User: The target is a bacterial addiction module antidote protein: MKDRAHDEAMAEVFRKDPAYAVELLNSILEDGDQGELLIALRQMTKAFGGVPKVAEKANLNHTQLYRTLSEEGNPAVSSLSAILRVMGLRLAVQPIQTPTAH

The starting design is a 94-residue minibinder: SEEAERLVREAIAAFEEVVAEVKRKLEEAKAEAKKKKLSEEATKKELFRIKRKGIVKLYAIQEQFEEDVGGDPDAIEEAGKVQAEKLHEIRGLQ

The predicted pose of the binder on its target:
């Protein structure tokens, strides 16, 4: 059994600085790919107690959540929303912003 | 084991390469932002995007490494300590 205290070094960053986690996720959602999103979600899931705990709180099957977060995963919007709510986050939409030139 | 120790060194070298790449890309992006006269906000967003990609690479390297060492807790702790240092370093780059 892995020592989860040592794995939590990364998880502690997400817990101590939720604004950073939000900025990271929003950056990925804006112009990243699904691989980046899944990696970030797996790391955040570790921060919140791992797949069994997050799946329980999100009312998702444990096996389903492992599969959803795998490299081949394709999370439905409802699954993503449920996972994020465990983490105290919700999906929101914003208008597309264009860079301002001088 | 000797194999685990070798894999730790290889993971650490990969972490260092990611940091070096992030530093190079940040300098290139700052020069490009100045050339294109991007707003301060647009520049900050692009720099964060570069740092994000580095952070995600560090996570991916650690995940593959943990699989490669078969969950060896000592190896994972050793590499993870260096990974955490590199994550903090990237977050602090300007």
């Amino acid at each position: 059994m892995k020592d989860r205290a040592h794995d939590e070094a990364m998880a502690e960053v997400f817990r101590k600085d939720p604004a950073y986690a939000v900025e990271l996720l929003n950056s990925i959602l804006e112009d990243g790919d699904q691989g980046e999103l899944l990696i970030a979600l797996r790391q955040m899931t570790k921060a919140f107690g791992g797949v069994p705990k997050v799946a329980e709180k999100a009312n998702l099957n444990h096996t389903q959540l492992y599969r959803t977060l795998s490299e081949e995963g394709n999370p439905a919007v409802s699954s993503l929303s449920a996972i994020l709510r465990v983490m105290g986050l919700r999906l929101a939409v914003q208008p597309i912003q264009t860079p301002t030139a001088h | 084991s000797e194999e685990a120790e070798r894999l730790v060194r290889e993971a650490i070298a990969a972490f260092e390469e990611v940091v070096a790449e992030v530093k190079r890309k940040l300098e290139e992006a700052k020069a490009e932002a100045k050339k294109k006269k991007l707003s301060e906000e647009a520049t900050k967003k692009e720099l964060f995007r570069i740092k994000r990609k580095g952070i995600v690479k560090l996570y991916a390297i650690q995940e593959q490494f943990e699989e490669d060492v078969g969950g060896d807790p000592d190896a994972i702790e050793e590499a993870g300590k260096v990974q955490a240092e590199k994550l903090h370093e990237i977050r602090g780059l300007q």

How does it sit on the target?

Model: Mainly along its second helix. Binder F48 lies against target Y20, E23, L24 and S27. Binder R52 touches target L24, S27 and I28, hydrogen-bonds to S27, and forms salt bridges with D31 and E36. Farther along, binder V56, Y59 and E63 meet the target's E36 to Q43 stretch, while R91, on the third helix, pairs with target D17. All structures and binding outcomes here come from computation, not measurement.

User: What does F15Y/Q83L do in the first round?

Model: Binder F15 has no lasting target contact, and Q83 grazes target M10. The variant is predicted to bind more tightly and becomes the current lead. L83 rests against target H6, and binder E66 gains a salt bridge to target R4. Since Y15 also lacks steady contact, leucine's packing is the likelier cause, though neither substitution is tested alone.

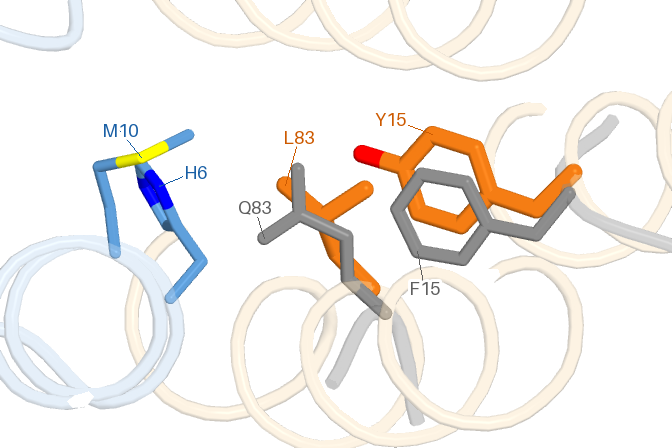
Q83L and F15Y with target H6 and M10, old side chains in gray, new ones in orange and target residues in blue. Here and below, any dashes link polar atoms that lie close in one sampled model; the description keeps to bonds found in a majority of the models.

User: Building on that, what about L58G/Y59L?

Model: Binder L58 makes no steady contact, while Y59 meets target M10, I39 and Q43. Predicted binding is about the same, so the lead stays. L59 touches target F14 and Q43, and the binder shifts, with gains elsewhere perhaps offsetting lost contacts at its F48 and R49.

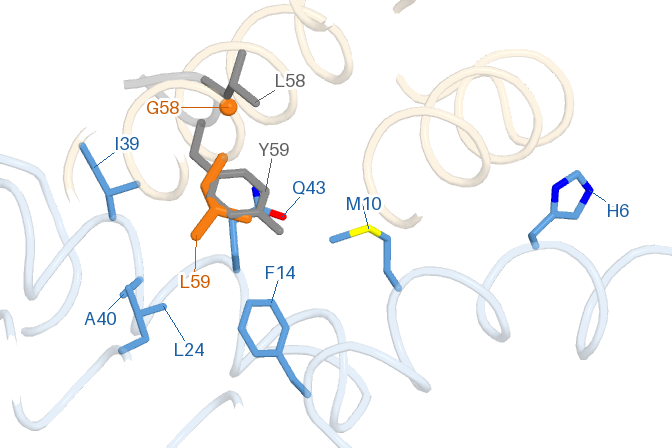
Y59L and L58G with target M10, F14, I39 and Q43.

User: And F48K/I55V?

Model: Binder F48 covers the target's Y20 to S27 patch, and I55 skims target Y20 and L24. The modelled interface deteriorates. V55 keeps that light touch, but K48 finds no stable partner and the binder moves. Losing the aromatic ring probably matters most, as lysine offers no comparable flat surface.

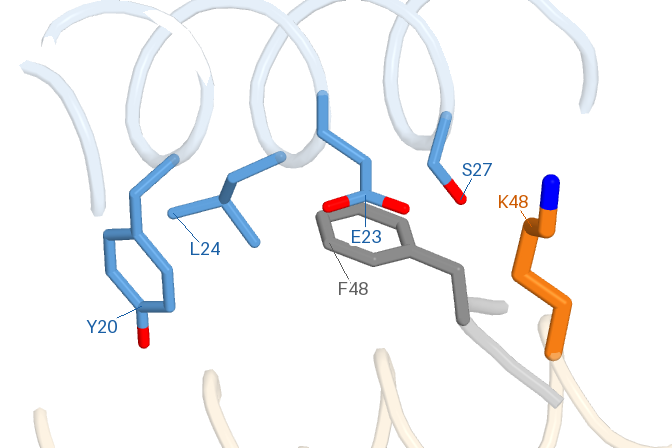
F48K with target Y20, E23, L24 and S27.

User: How does K45Y/H88V fare?

Model: Binder K45 forms a salt bridge with target E30, and H88 has no steady partner. The pair is computed to be unfavorable. Y45 hydrogen-bonds to target D31, while V88 stays unengaged. A neutral hydrogen bond may be a poor trade for a positive charge beside this acidic patch, and valine may also suit the helix less.

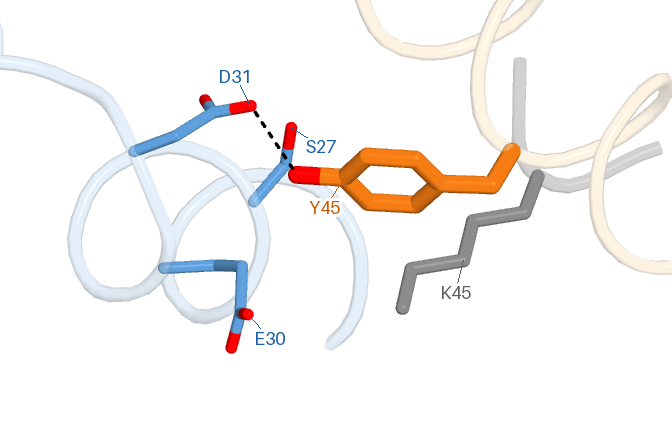
K45Y with target S27, E30 and D31.

User: What happens with F48S/R52Y/E63M?

Model: Binder F48 and R52 span target Y20 to E36, and E63 bonds with target R42 and Q43. The variant is predicted to bind far more weakly. It cannot be placed reliably, so its contacts are unknown. Removing a ring and charge pairs together plausibly leaves too little to position the helix.

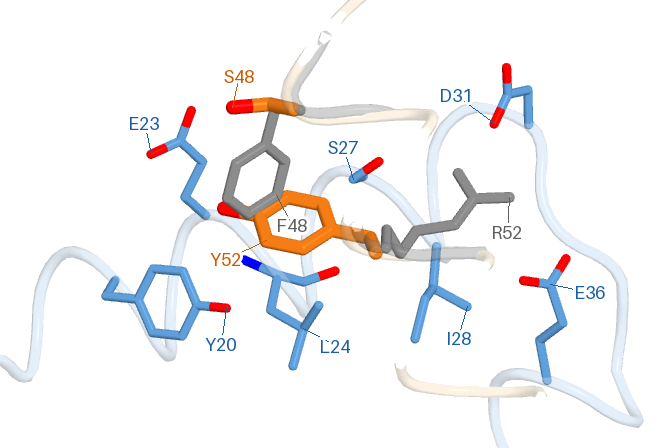
R52Y and F48S, overlaid on the lead's pose, with target Y20, S27, D31 and E36.

User: What about F48V/R52K/R91F?

Model: Alongside binder F48 and R52, this changes R91, which pairs with target D17 and leans on Y20. The modelled interface deteriorates. V48 reaches only target E23, K52 keeps the salt bridges but loses the hydrogen bonds to target S27, and F91 meets target V13 and Y20 without the charge pair. Any of these losses could contribute.

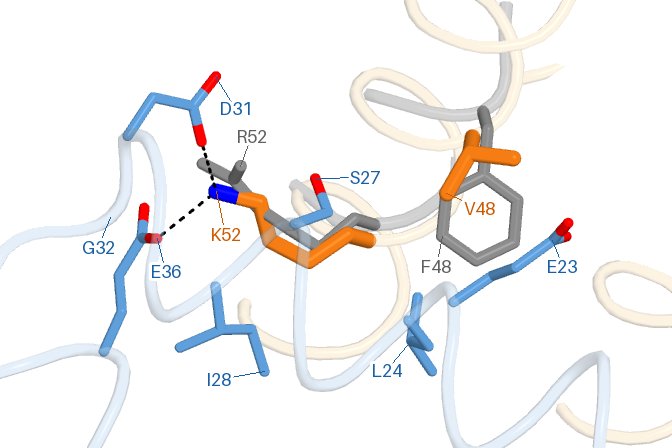
R52K and F48V with target E23, S27, D31 and E36.

User: And L87F/R91K?

Model: Binder L87 only brushes target H6, while R91 engages target D17 and Y20. The computed effect is neutral, and neither substitution is kept. K91 preserves arginine's contacts, and F87 settles against target A9, V13 and Y20. Lost packing at binder Y59 and Q62 may cancel that gain.

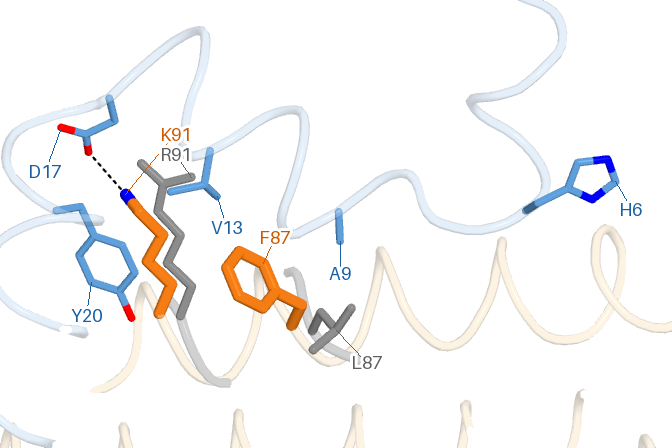
R91K and L87F with target A9, V13, D17 and Y20.

User: What does L38H/E66F do?

Model: Binder L38, in a loop, grazes target A101, and E66 pairs with target R4. Predicted binding hardly changes, so the lead stands. H38 has no lasting contact. F66 lies against target H6 while binder Q62 and L83 leave it, which suggests that packing is exchanged rather than added.

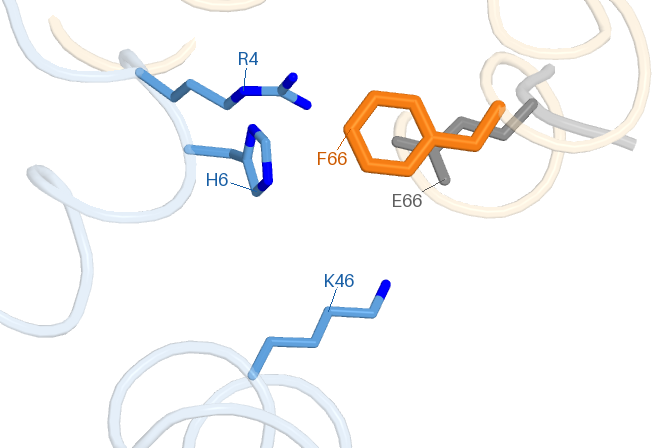
E66F with target R4, H6 and K46.

User: How about E41Q/R52N/K81V?

Model: Binder E41 has no steady partner and K81 skims target A5, whereas R52 bonds with target S27, D31 and E36. This round is computed to be strongly unfavorable. The binder shifts, putting N52 against target H6 and M10 and stripping most of its F48 packing; Q41 and V81 are unengaged. Short, neutral asparagine probably cannot hold the acidic site.

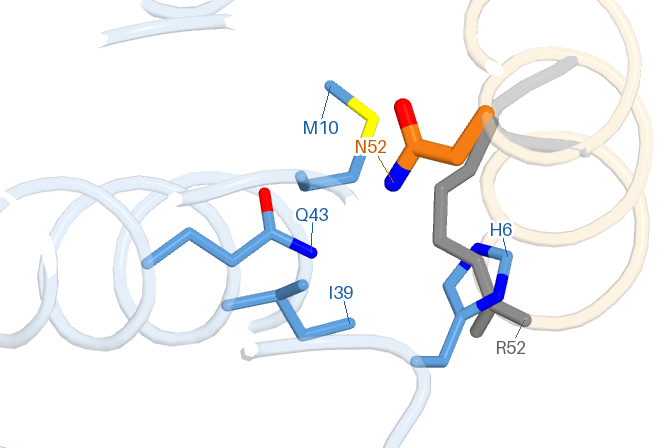
R52N, with the old binder overlaid on the new pose, beside target H6, M10, I39 and Q43.

User: What comes of Y59M/G80A?

Model: Binder Y59 contacts target M10, I39 and Q43, and G80 lightly meets target A5 and H6. The modelled interface holds about level, leaving the lead in place. M59 touches target F14, I39 and Q43, and A80 sits more fully on A5 and H6. Binder E66 and L83 lose contacts, possibly balancing the added packing.

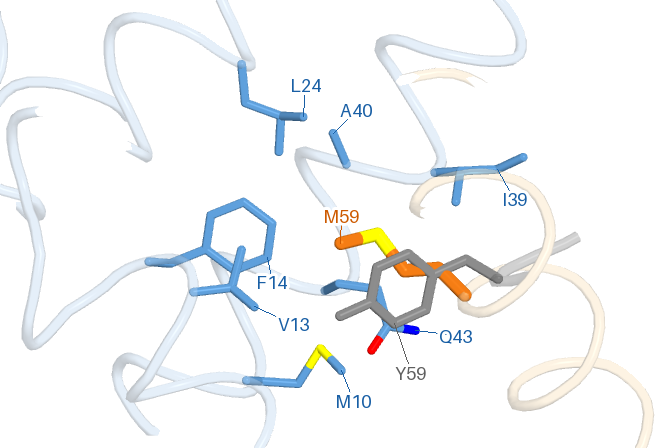
Y59M with target M10, F14, I39 and Q43.

User: And F48L/R52K?

Model: Binder F48 and R52 share target L24 and S27, with R52 also reaching D31 and E36. Much weaker binding is predicted, with no dependable placement. Keeping hydrophobicity and charge is apparently insufficient without the ring and arginine's branched hydrogen-bonding group. The contacts do not explain why this fares worse than F48V/R52K/R91F.

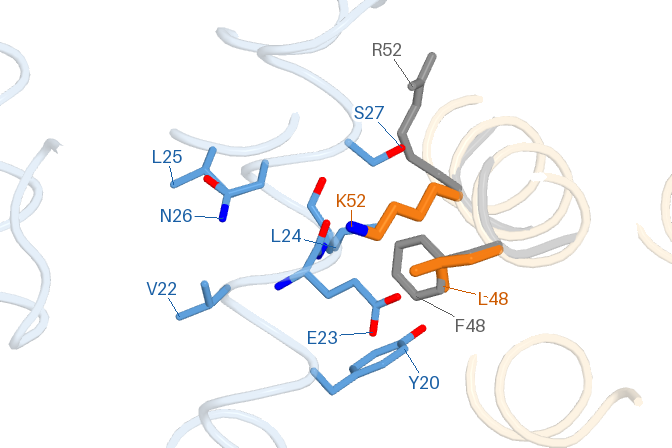
R52K and F48L, overlaid on the lead's pose, with target Y20, E23, L24 and S27.

User: What about R52K/Q62L/E63R?

Model: Binder R52 holds the target's acidic site, Q62 touches target H6 and bonds to Q43, and E63 bonds to target R42 and Q43. The modelled interface deteriorates sharply, and no trustworthy arrangement emerges. R63 might repel target R42, compounding the loss of hydrogen-bonding groups, but the effects cannot be separated.

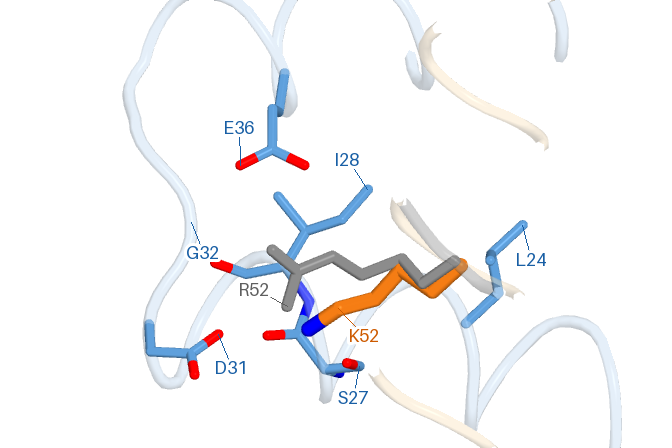
R52K, overlaid on the lead's pose, with target S27, D31 and E36.

User: How does R52S/V56H/R91I turn out?

Model: Both binder arginines pair with target acids, and V56 nestles against target E36 and I39. The combination is computed to be highly unfavorable. Its position is too uncertain to assign contacts. Losing both charges is a plausible cause, and histidine may fit poorly in valine's place.

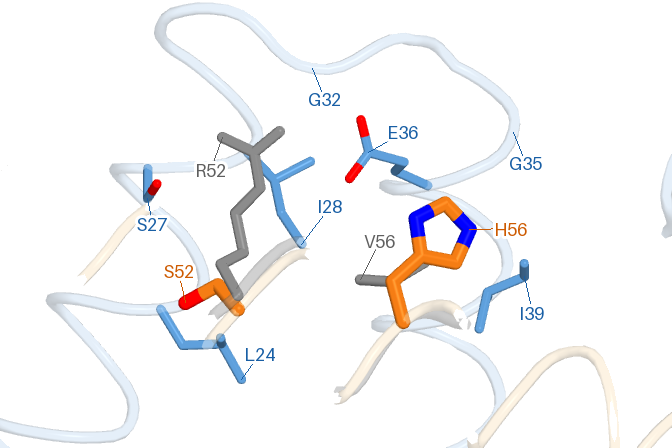
R52S and V56H, overlaid on the lead's pose, with target S27, I28, E36 and I39.

User: And F48N/R52Y/Q62E?

Model: Binder F48 covers target Y20 to S27, R52 bridges to target D31 and E36, and Q62 meets target H6 and Q43. The variant is predicted to bind far more weakly. Y52 takes over the patch that N48 vacates, and E62 adds a salt bridge to target R4. Covering that patch from position 52 seemingly cannot replace the original pair.

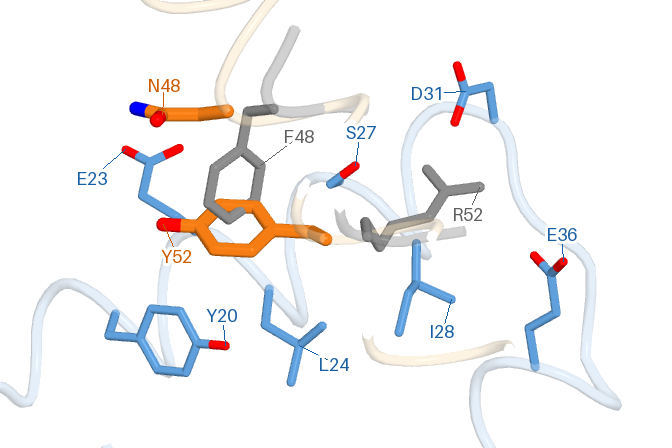
R52Y and F48N with target Y20, E23, L24, S27, D31 and E36.

User: What does R52S/R91M give?

Model: Binder R52 pairs with target D31 and E36, and R91 with target D17. The modelled interface deteriorates greatly. S52 scarcely reaches target L24 and S27, while M91 rests on target V13 and Y20. Binder K53 picks up target D31, but that appears too little to replace the arginines' bonds.

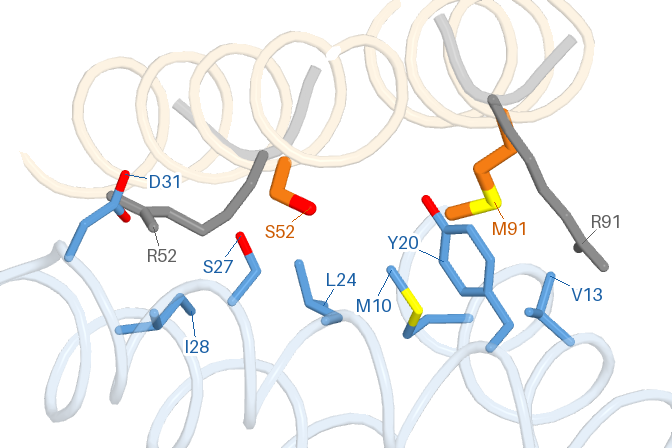
R52S and R91M with target V13, Y20, L24, S27 and D31.

User: How about F48Y/Y59L/I76R?

Model: Binder F48 lies on target Y20, E23, L24 and S27, Y59 on target M10, I39 and Q43, and I76 on target R4. The set is computed to be favorable and becomes the current lead. Y48 stays against target E23 and S27 and hydrogen-bonds to the L24 backbone. L59 meets target F14 and Q43, and R76 grazes target H6. Binder I55 and L83 gain packing, though R52, Q62 and E63 give up some contacts. Keeping the ring while adding a hydroxyl may help, but no substitution is isolated.

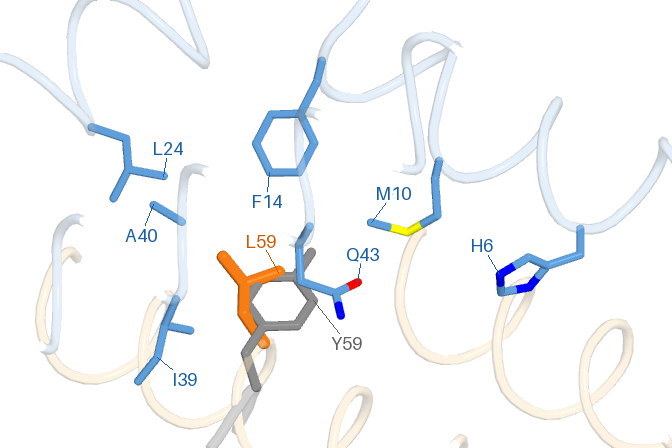
Y59L with target M10, F14, I39 and Q43.

User: From there, what does V56F/E63T/H88Y do?

Model: Binder V56 touches target E36 and I39, E63 pairs with target R42, and H88 now rests on target V13. Binding is predicted to weaken. F56 additionally reaches target I28 and Y88 keeps V13, but T63 disengages. The binder shifts, losing its Y48 hydrogen bond and L59 packing. Extra bulk at 56 or the missing salt bridge could be responsible.

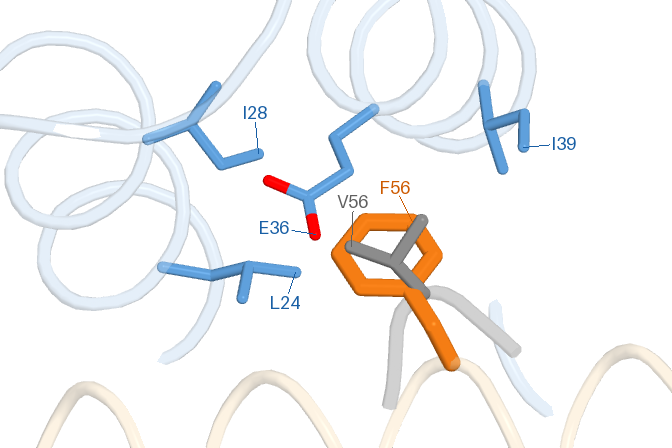
V56F with target L24, I28, E36 and I39.

User: Which design is best overall?

Model: The one carrying F15Y/Q83L and F48Y/Y59L/I76R, which has a confidently modelled interface and is predicted to bind far more tightly than the start: SEEAERLVREAIAAYEEVVAEVKRKLEEAKAEAKKKKLSEEATKKELYRIKRKGIVKLLAIQEQFEEDVGGDPDAREEAGKVLAEKLHEIRGLQ

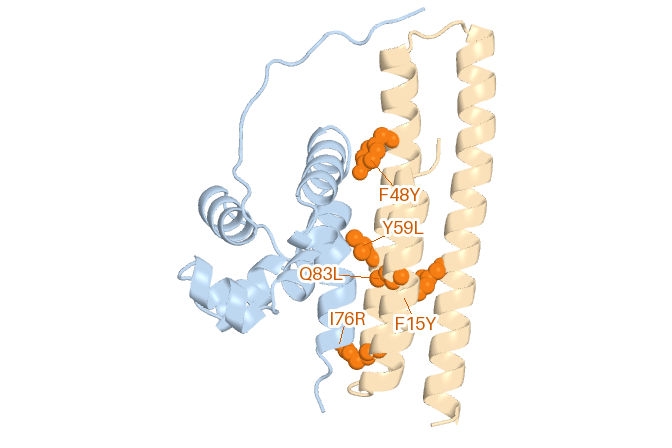
The whole final complex, with the target pale blue, the binder pale orange and side chains that differ from the start as orange spheres.

User: What does this target want from a binder?

Model: The predictions favor an aromatic ring at binder position 48, against target E23 to S27, and arginine at 52, bonding with target S27, D31 and E36. Every variant lacking either is computed to be unfavorable, although each carries other substitutions too.

Around that core, they favor complementary charges: positive at binder 45, 49 and 91 for target E30, D31 and D17, and glutamate at 63 for target R42. Moderately sized hydrophobic side chains at binder 55, 56, 59, 83 and 87 supply packing, with 59 appearing to tolerate tyrosine, leucine or methionine.

The modelled results argue against replacing R52, even with lysine, removing the ring at 48 or giving up the charge pairs, and more tentatively against bulk at 56. Added contacts often bring no predicted gain when existing ones are lost.